# Fitting a nanobody to a helical surface of an HTH crp-type protein

The target, an HTH crp-type domain-containing protein from Lachnospiraceae, poses a problem of mixed chemistry. Its site is largely helical, with leucines, isoleucines and aromatic rings lying among charged side chains. A binder has to cover the greasy parts without burying a charge that has no partner. All structures and outcomes here are computed rather than measured, and may be mistaken.

Target sequence: MIEEKELDLFLTDNYKVLSLMNKPCYLVGGTYTSITQKEIADALGFNIMKANSIIKRLIEMGYVHAIEKHRGRYIVTEKAKAIIEKIER

Starting nanobody: QVQLVESGGGLVQAGGSLRLSCAASGFTVSDNGLAWYRQAPGKEREWVAAIQSLRNLTKYADSVKGRFTISRDNAKNTVYLQMNSLKPEDTAVYYCYVNIDRKYWGQGTQVTVSA

Predicted complex (target, then binder):
């Protein structure tokens, strides 16, 4: 059963951004996403400020972490992966 | 300003069909996910169906799967709920819902299913 908080994630642009970030990627020095704010904006038709605002909100919600050694790169948290798997089945 | 206006409710016999409409203004249904909720007398409001703007992904509550279909018409800026094989337990006020900068609800439309 989808909880109200999970449904609100599903219904908003937060989900679109999170879904793009939640793809496996292979980076020099590790296995992390390499999609940038600009790439997210381009893929979804957002301006860069909107993409940045959503990413900050996802960080605040505990759905993504910024990678200190790799500016502009993010890790999708296990909390978010569990919700995405539940939404996408 | 964001506004949601539901229509299409009414009285129908069990086994019948209704189509609800949610006319949206102040935002586009092509860019935003929307949901239908319902509230029966003496019960808490419950989620019924949702549609995400990305890929037209849809989700349904178990109680309505196979009977209800959510869809949208981007040209009319409207979301629909096609309700088939209606049962008396589907009797409720149905609300359209969107969360953009905050949560917005329509005024609701009454659906009554007689035995």
């Amino acid at each position: 059963m989808i909880e109200e908080k999970e449904l609100d994630l599903f219904l908003t642009d937060n989900y679109k951004v999170l879904s793009l970030m939640n793809k496996p990627c292979y980076l020099v020095g590790g296995t992390y996403t390499s999609i940038t704010q600009k790439e997210i904006a381009d893929a979804l038709g957002f301006n860069i400020m909107k993409a940045n605002s959503i990413i900050k909100r996802l960080i605040e919600m505990g759905y993504v972490h910024a990678i200190e050694k790799h500016r502009g790169r993010y890790i999708v948290t296990e909390k978010a992966k569990a919700i995405i798997e539940k939404i996408e089945r | 300003q964001v506004q949601l206006v539901e229509s299409g409710g009414g009285l129908v016999q069990a086994g019948g069909s209704l189509r609800l409409s949610c006319a949206a203004s102040g935002f586009t249904v092509s860019d935003n996910g929307l949901a239908w909720y319902r509230q029966a007398p003496g019960k808490e409001r419950e989620w019924v169906a949702a549609i995400q703007s990305l890929r037209n992904l849809t989700k349904y509550a178990d109680s309505v799967k196979g009977r209800f279909t959510i869809s949208r018409d981007n040209a009319k800026n409207t979301v629909y709920l096609q309700m088939n094989s209606l049962k008396p337990e589907d009797t409720a006020v149905y609300y359209c819902y969107v969360n953009i900068d905050r949560k917005y609800w329509g005024q609701g439309t009454q659906v009554t299913v007689s035995a």

Nanobody residues are numbered sequentially, not by an antibody scheme. Every edit is made in the nanobody, and each mutant is compared with the template, the best design so far.

The starting nanobody lays framework residues Tyr37 and Trp47 against target Leu7. Its CDR2 loop covers target Phe10 and reaches Lys16 and Glu88, while CDR1 and CDR3 both meet target Leu11.

## 1. Alanine 50 to serine

With alanine 50 changed to serine, the mutant ranks lower. Ala50, in CDR2, rests against target Phe10, and the serine version cannot be placed reliably. A hydroxyl may be costly to bury beside that ring.

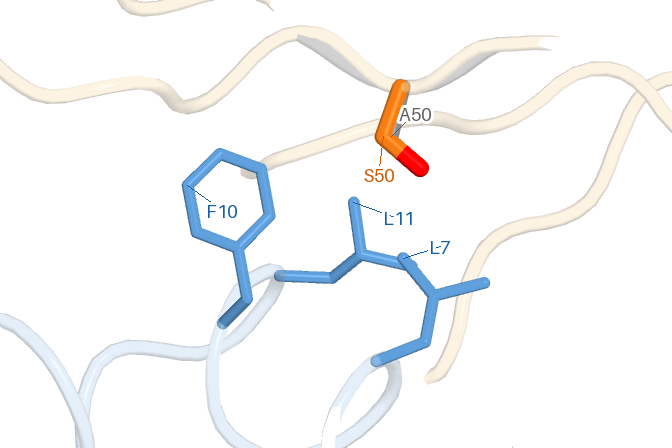
Alanine 50 to serine, overlaid on the earlier pose near target Leu7, Phe10 and Leu11, with the old side chain gray, the new one orange and target residues blue. Throughout, dashed lines are the polar contacts of just the one model drawn; the text goes by what most predictions agree on, which may be fewer bonds.

## 2. Asparagine 32 to leucine

Asparagine 32 to leucine, in CDR1, ranks worse. Asn32 has no lasting hold on the target, yet the mutant's binding mode becomes uncertain. The contacts do not explain why.

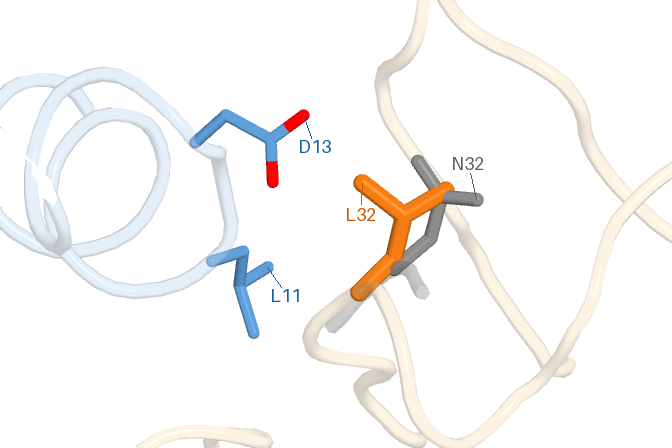
Asparagine 32 to leucine, with target Leu11 and Asp13.

## 3. Alanine 35 to lysine, asparagine 99 to serine

Combining alanine 35 to lysine with asparagine 99 to serine is inferior by the score. Ala35 lies against target Leu11 and Asn99 against target Thr12; the mutant has no dependable placement. A long, charged side chain plausibly suits Leu11 poorly, but either edit could be responsible.

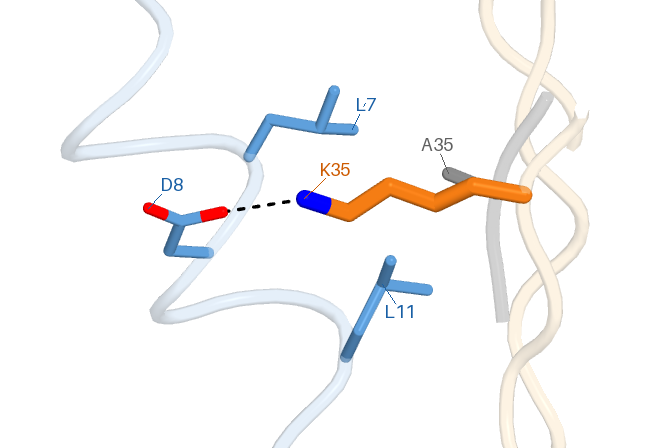
Alanine 35 to lysine, with target Leu7, Asp8 and Leu11.

## 4. Aspartate 31 to asparagine

Aspartate 31 to asparagine ranks higher and becomes the template. This CDR1 position hydrogen-bonds to target Lys16 through its backbone, so the bond survives the loss of charge. Farther away, nanobody Lys59 trades a like-charge approach to target Arg89 for a hydrogen bond to its backbone. That shift may help, though nothing at position 31 itself explains the gain.

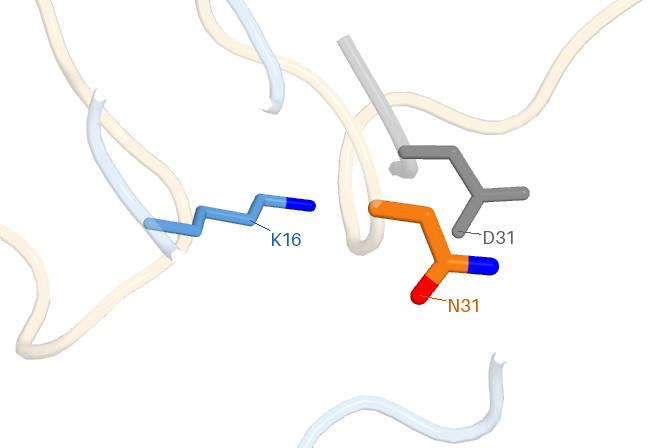
Aspartate 31 to asparagine, with target Lys16.

## 5. Glycine 33 to lysine

The mutant carrying glycine 33 to lysine ranks far lower. Gly33, in CDR1, just grazes target Leu11, and with lysine the model finds no convincing arrangement. The added positive charge may be unwelcome near target Lys16.

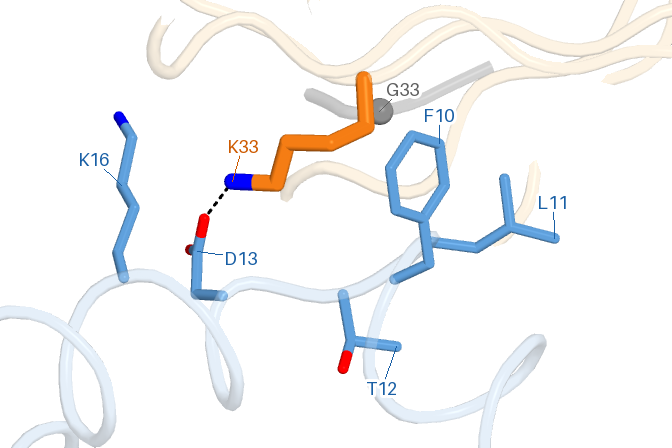
Glycine 33 to lysine, with target Leu11, Asp13 and Lys16.

## 6. Serine 53 to arginine

Changing serine 53 to arginine is expected to give a much weaker binder. Ser53, in CDR2, hydrogen-bonds to target Lys16, whereas the mutant's position is unresolved. Arginine probably replaces a compact acceptor with bulk and a repelling charge.

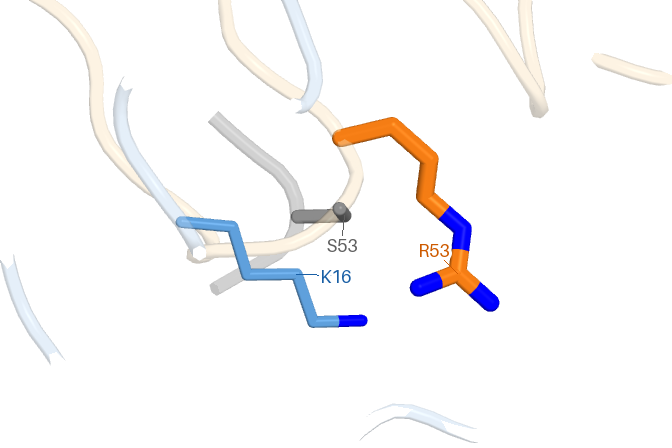
Serine 53 to arginine, with target Lys16.

## 7. Tyrosine 97 to tryptophan

Tyrosine 97 to tryptophan ranks far worse. The CDR3 tyrosine leans on target Leu11, and no trustworthy complex emerges with tryptophan. The spot may need tyrosine's particular shape.

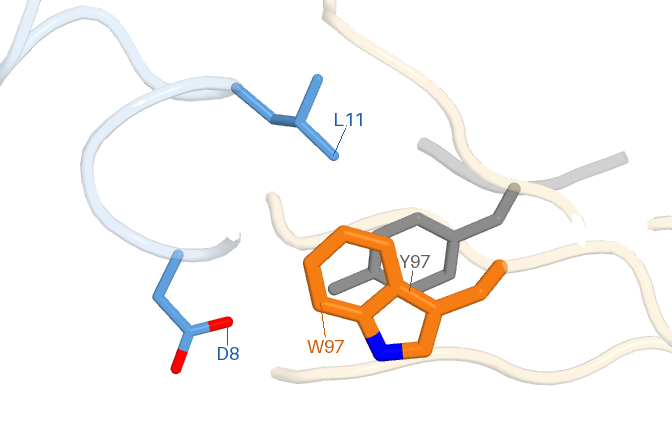
Tyrosine 97 to tryptophan, with target Asp8 and Leu11.

## 8. Leucine 57 to tyrosine, tyrosine 97 to proline

Together, leucine 57 to tyrosine and tyrosine 97 to proline rank much lower. Leu57, in CDR2, nestles among target Phe10, Tyr15 and Glu88, and Tyr97 covers target Leu11. The mutant cannot be positioned with confidence. Tyrosine might crowd the first site, or proline distort the backbone at the second.

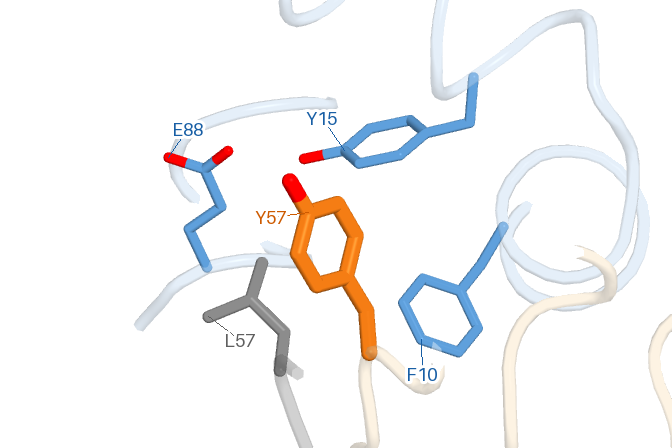
Leucine 57 to tyrosine, with target Phe10, Tyr15 and Glu88.

## 9. Serine 53 to asparagine, arginine 55 to serine

Serine 53 to asparagine plus arginine 55 to serine is inferior by the score. In the template, Ser53 bonds to target Lys16, while Arg55 hydrogen-bonds to target Tyr15 and Ser19 and forms a salt bridge with Glu88, despite sitting near Lys23. The mutant's placement is doubtful. Serine cannot supply that salt bridge, although the edit at 53 may also contribute.

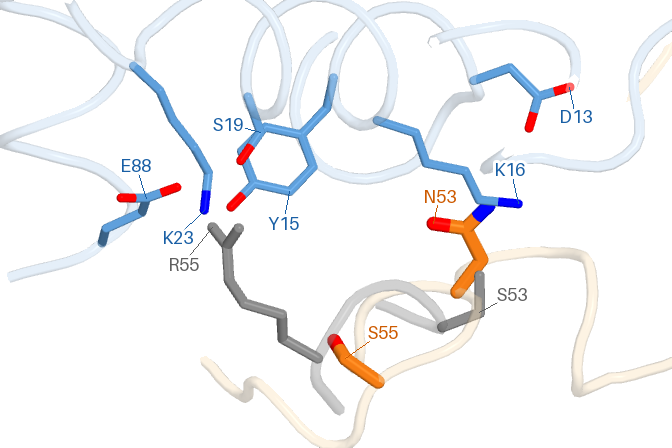
Serine 53 to asparagine and arginine 55 to serine, overlaid on the earlier pose near target Lys16, Ser19 and Glu88.

## 10. Leucine 54 to phenylalanine

Leucine 54 to phenylalanine is expected to make a far stronger binder, and is carried forward. In CDR2, the leucine touches only target Lys16; the ring also reaches Tyr15, Ser19, Leu20 and Leu44. It likely buries a nonpolar patch that leucine leaves exposed. Nanobody Gly33 also gains a backbone hydrogen bond with target Leu11, and Arg55 no longer crowds target Lys23.

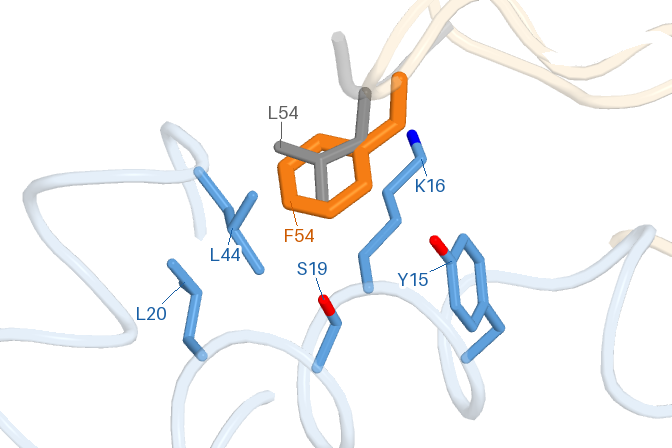
Leucine 54 to phenylalanine, with target Tyr15, Lys16, Ser19, Leu20 and Leu44.

## 11. Glycine 33 to glutamine

Glycine 33 to glutamine ranks lower. Glutamine lies against target Leu11 and Thr12 and hydrogen-bonds to Asp13 and Lys16. However, glycine's backbone bond with Leu11 disappears, and nanobody Phe54 and Leu57 both leave target Tyr15. The new contacts seem to come at the expense of the existing fit.

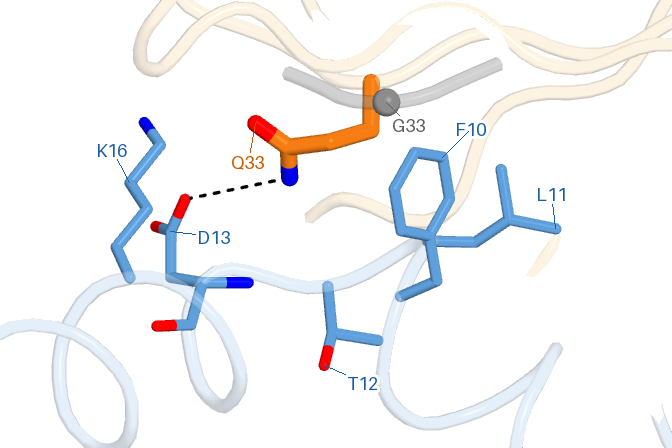
Glycine 33 to glutamine, with target Leu11, Thr12, Asp13 and Lys16.

## 12. Asparagine 32 to aspartate, asparagine 99 to glutamine

A mutant with asparagine 32 to aspartate and asparagine 99 to glutamine ranks worse. Where Asn32 only brushes target Lys16, aspartate forms a salt bridge, but it also approaches the like charge of target Asp13. Gln99 keeps the contact with target Thr12, and Gly33 loses its backbone bond to target Leu11. Repulsion may offset the bridge, though neither edit is tested alone.

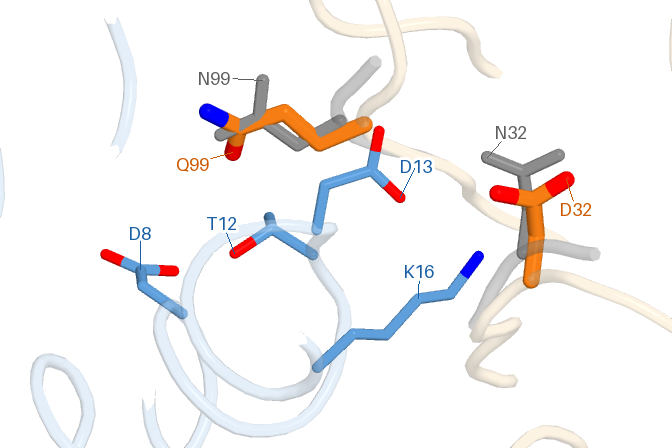
Asparagine 32 to aspartate and asparagine 99 to glutamine, with target Thr12, Asp13 and Lys16.

## 13. Asparagine 99 to phenylalanine

The score finds asparagine 99 to phenylalanine inferior. Both side chains touch target Thr12, so the ring finds no additional partner. The contacts leave the decline unexplained.

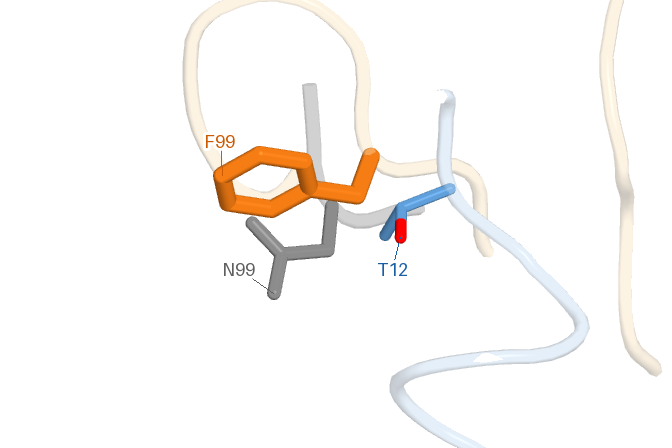
Asparagine 99 to phenylalanine, with target Thr12.

## 14. Isoleucine 51 to leucine, lysine 59 to leucine

Pairing isoleucine 51 to leucine with lysine 59 to leucine ranks better, and both CDR2 edits enter the template. Position 51 stays at the fringe of target Phe10 and Leu11. Leu59 gives up lysine's hydrogen bonds to the backbone of target Lys86 and Ile87 but still meets Ile2, Phe10 and Ile87. Nanobody Gln52 gains a bond to the backbone of target Thr12. An uncharged side chain plausibly suits the greasy surroundings of position 59, but the credit belongs to the pair.

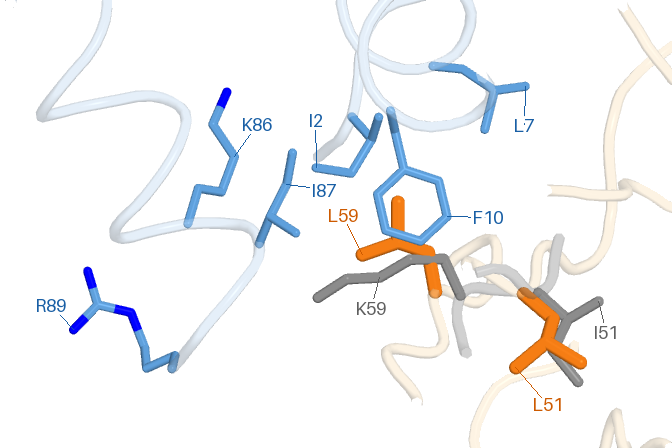
Isoleucine 51 to leucine and lysine 59 to leucine, with target Ile2, Phe10 and Ile87.

## 15. Leucine 51 to aspartate

Leucine 51 to aspartate is expected to be a weaker binder. Either residue only skims target Phe10 and Leu11, but nanobody Gln52 loses its hold on target Thr12 and Lys16, and Phe54 leaves target Ser19. A nonpolar residue here may support the loop's shape.

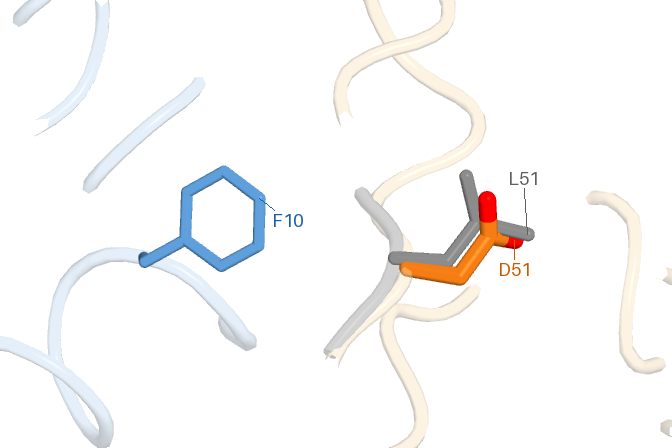
Leucine 51 to aspartate, with target Phe10.

## 16. Glycine 33 to glutamine

On the current template, glycine 33 to glutamine ranks about level and is not adopted. Glycine now barely reaches target Leu11, while glutamine contacts Leu11 and Thr12 and bonds to Asp13. Nanobody Tyr37, Leu57 and Asn99 lose contacts with target Leu7, Tyr15 and Thr12, respectively. Unlike in mutant 11, there is no backbone bond to forfeit, which may explain the milder result.

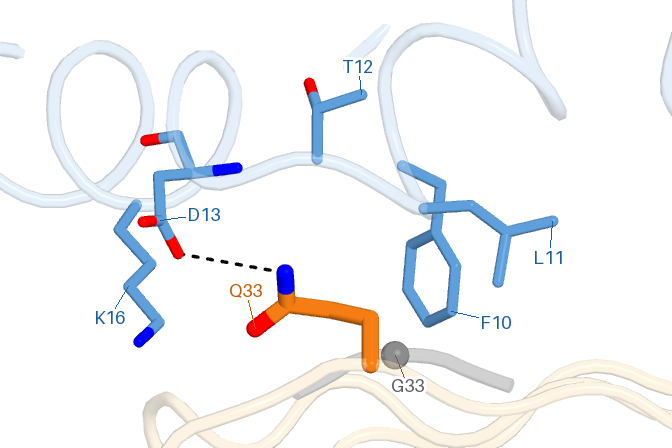
Glycine 33 to glutamine, with target Leu11, Thr12 and Asp13.

## 17. Alanine 50 to proline, tyrosine 97 to leucine

Alanine 50 to proline with tyrosine 97 to leucine ranks far lower. Proline adds target Leu7 to alanine's contact with Phe10, but Leu97 scarcely reaches target Leu11. Nanobody Tyr37, Leu57 and Leu59 also lose packing, despite a new salt bridge from Lys103 to target Asp8. The nonpolar fit appears to loosen, through either edit or both.

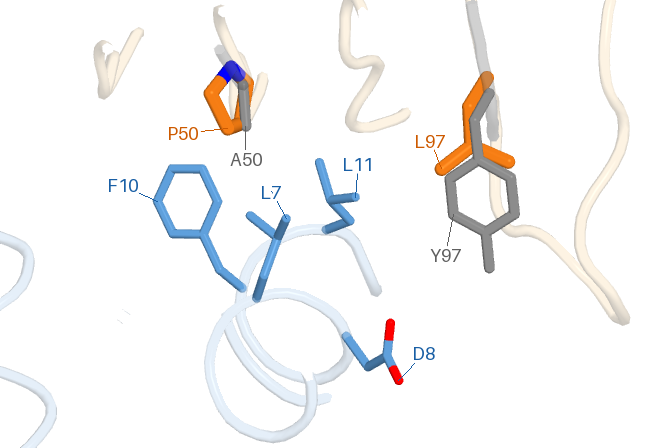
Alanine 50 to proline and tyrosine 97 to leucine, with target Leu7, Phe10 and Leu11.

## 18. Aspartate 101 to glycine

Aspartate 101 to glycine leaves the ranking essentially unchanged, and the template stays. Neither residue at this CDR3 position engages the target steadily. Nanobody Tyr37 slips off target Leu7 without evident cost.

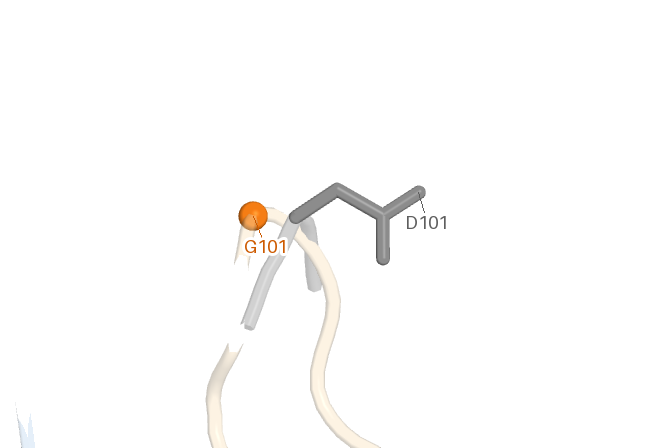
Aspartate 101 to glycine, with no target residue near enough to draw.

## What this target wants from a binder

The best design is mutant 14, carrying Asn31, Leu51, Phe54 and Leu59. It ranks far higher than the start, and its interface is predicted with confidence.

Final nanobody: QVQLVESGGGLVQAGGSLRLSCAASGFTVSNNGLAWYRQAPGKEREWVAALQSFRNLTLYADSVKGRFTISRDNAKNTVYLQMNSLKPEDTAVYYCYVNIDRKYWGQGTQVTVSA

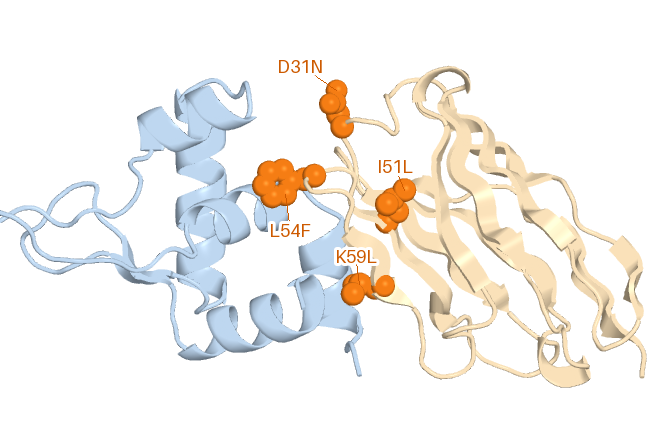
The final complex, with the target pale blue, the nanobody pale orange and side chains that differ from the start as orange spheres.

The predictions favor nonpolar coverage, led by CDR2. The clearest gain is an aromatic ring at nanobody position 54, against target Lys16, Ser19, Leu20 and Leu44. Leu57 and Leu59 surround target Phe10, and Trp47 covers target Ile2 and Leu7. The favored design keeps small alanines at 35 and 50, a nonpolar residue at 51, and Tyr97 against target Leu11.

Polar groups are favored where they have partners: nanobody Gln52 with the backbone of target Phe10 and Thr12, Arg55 with target Ser19 and Glu88, and Tyr37 with target Glu4. Position 31 holds target Lys16 through its backbone and ranks better as asparagine than as aspartate.

The predictions argue against long positive side chains at nanobody positions 33 and 53, a hydroxyl at 50, an acid at 51, leucine at 32, and larger rings at 97 or 99. An added hydrogen bond or salt bridge is not expected to be enough when it disturbs the surrounding fit.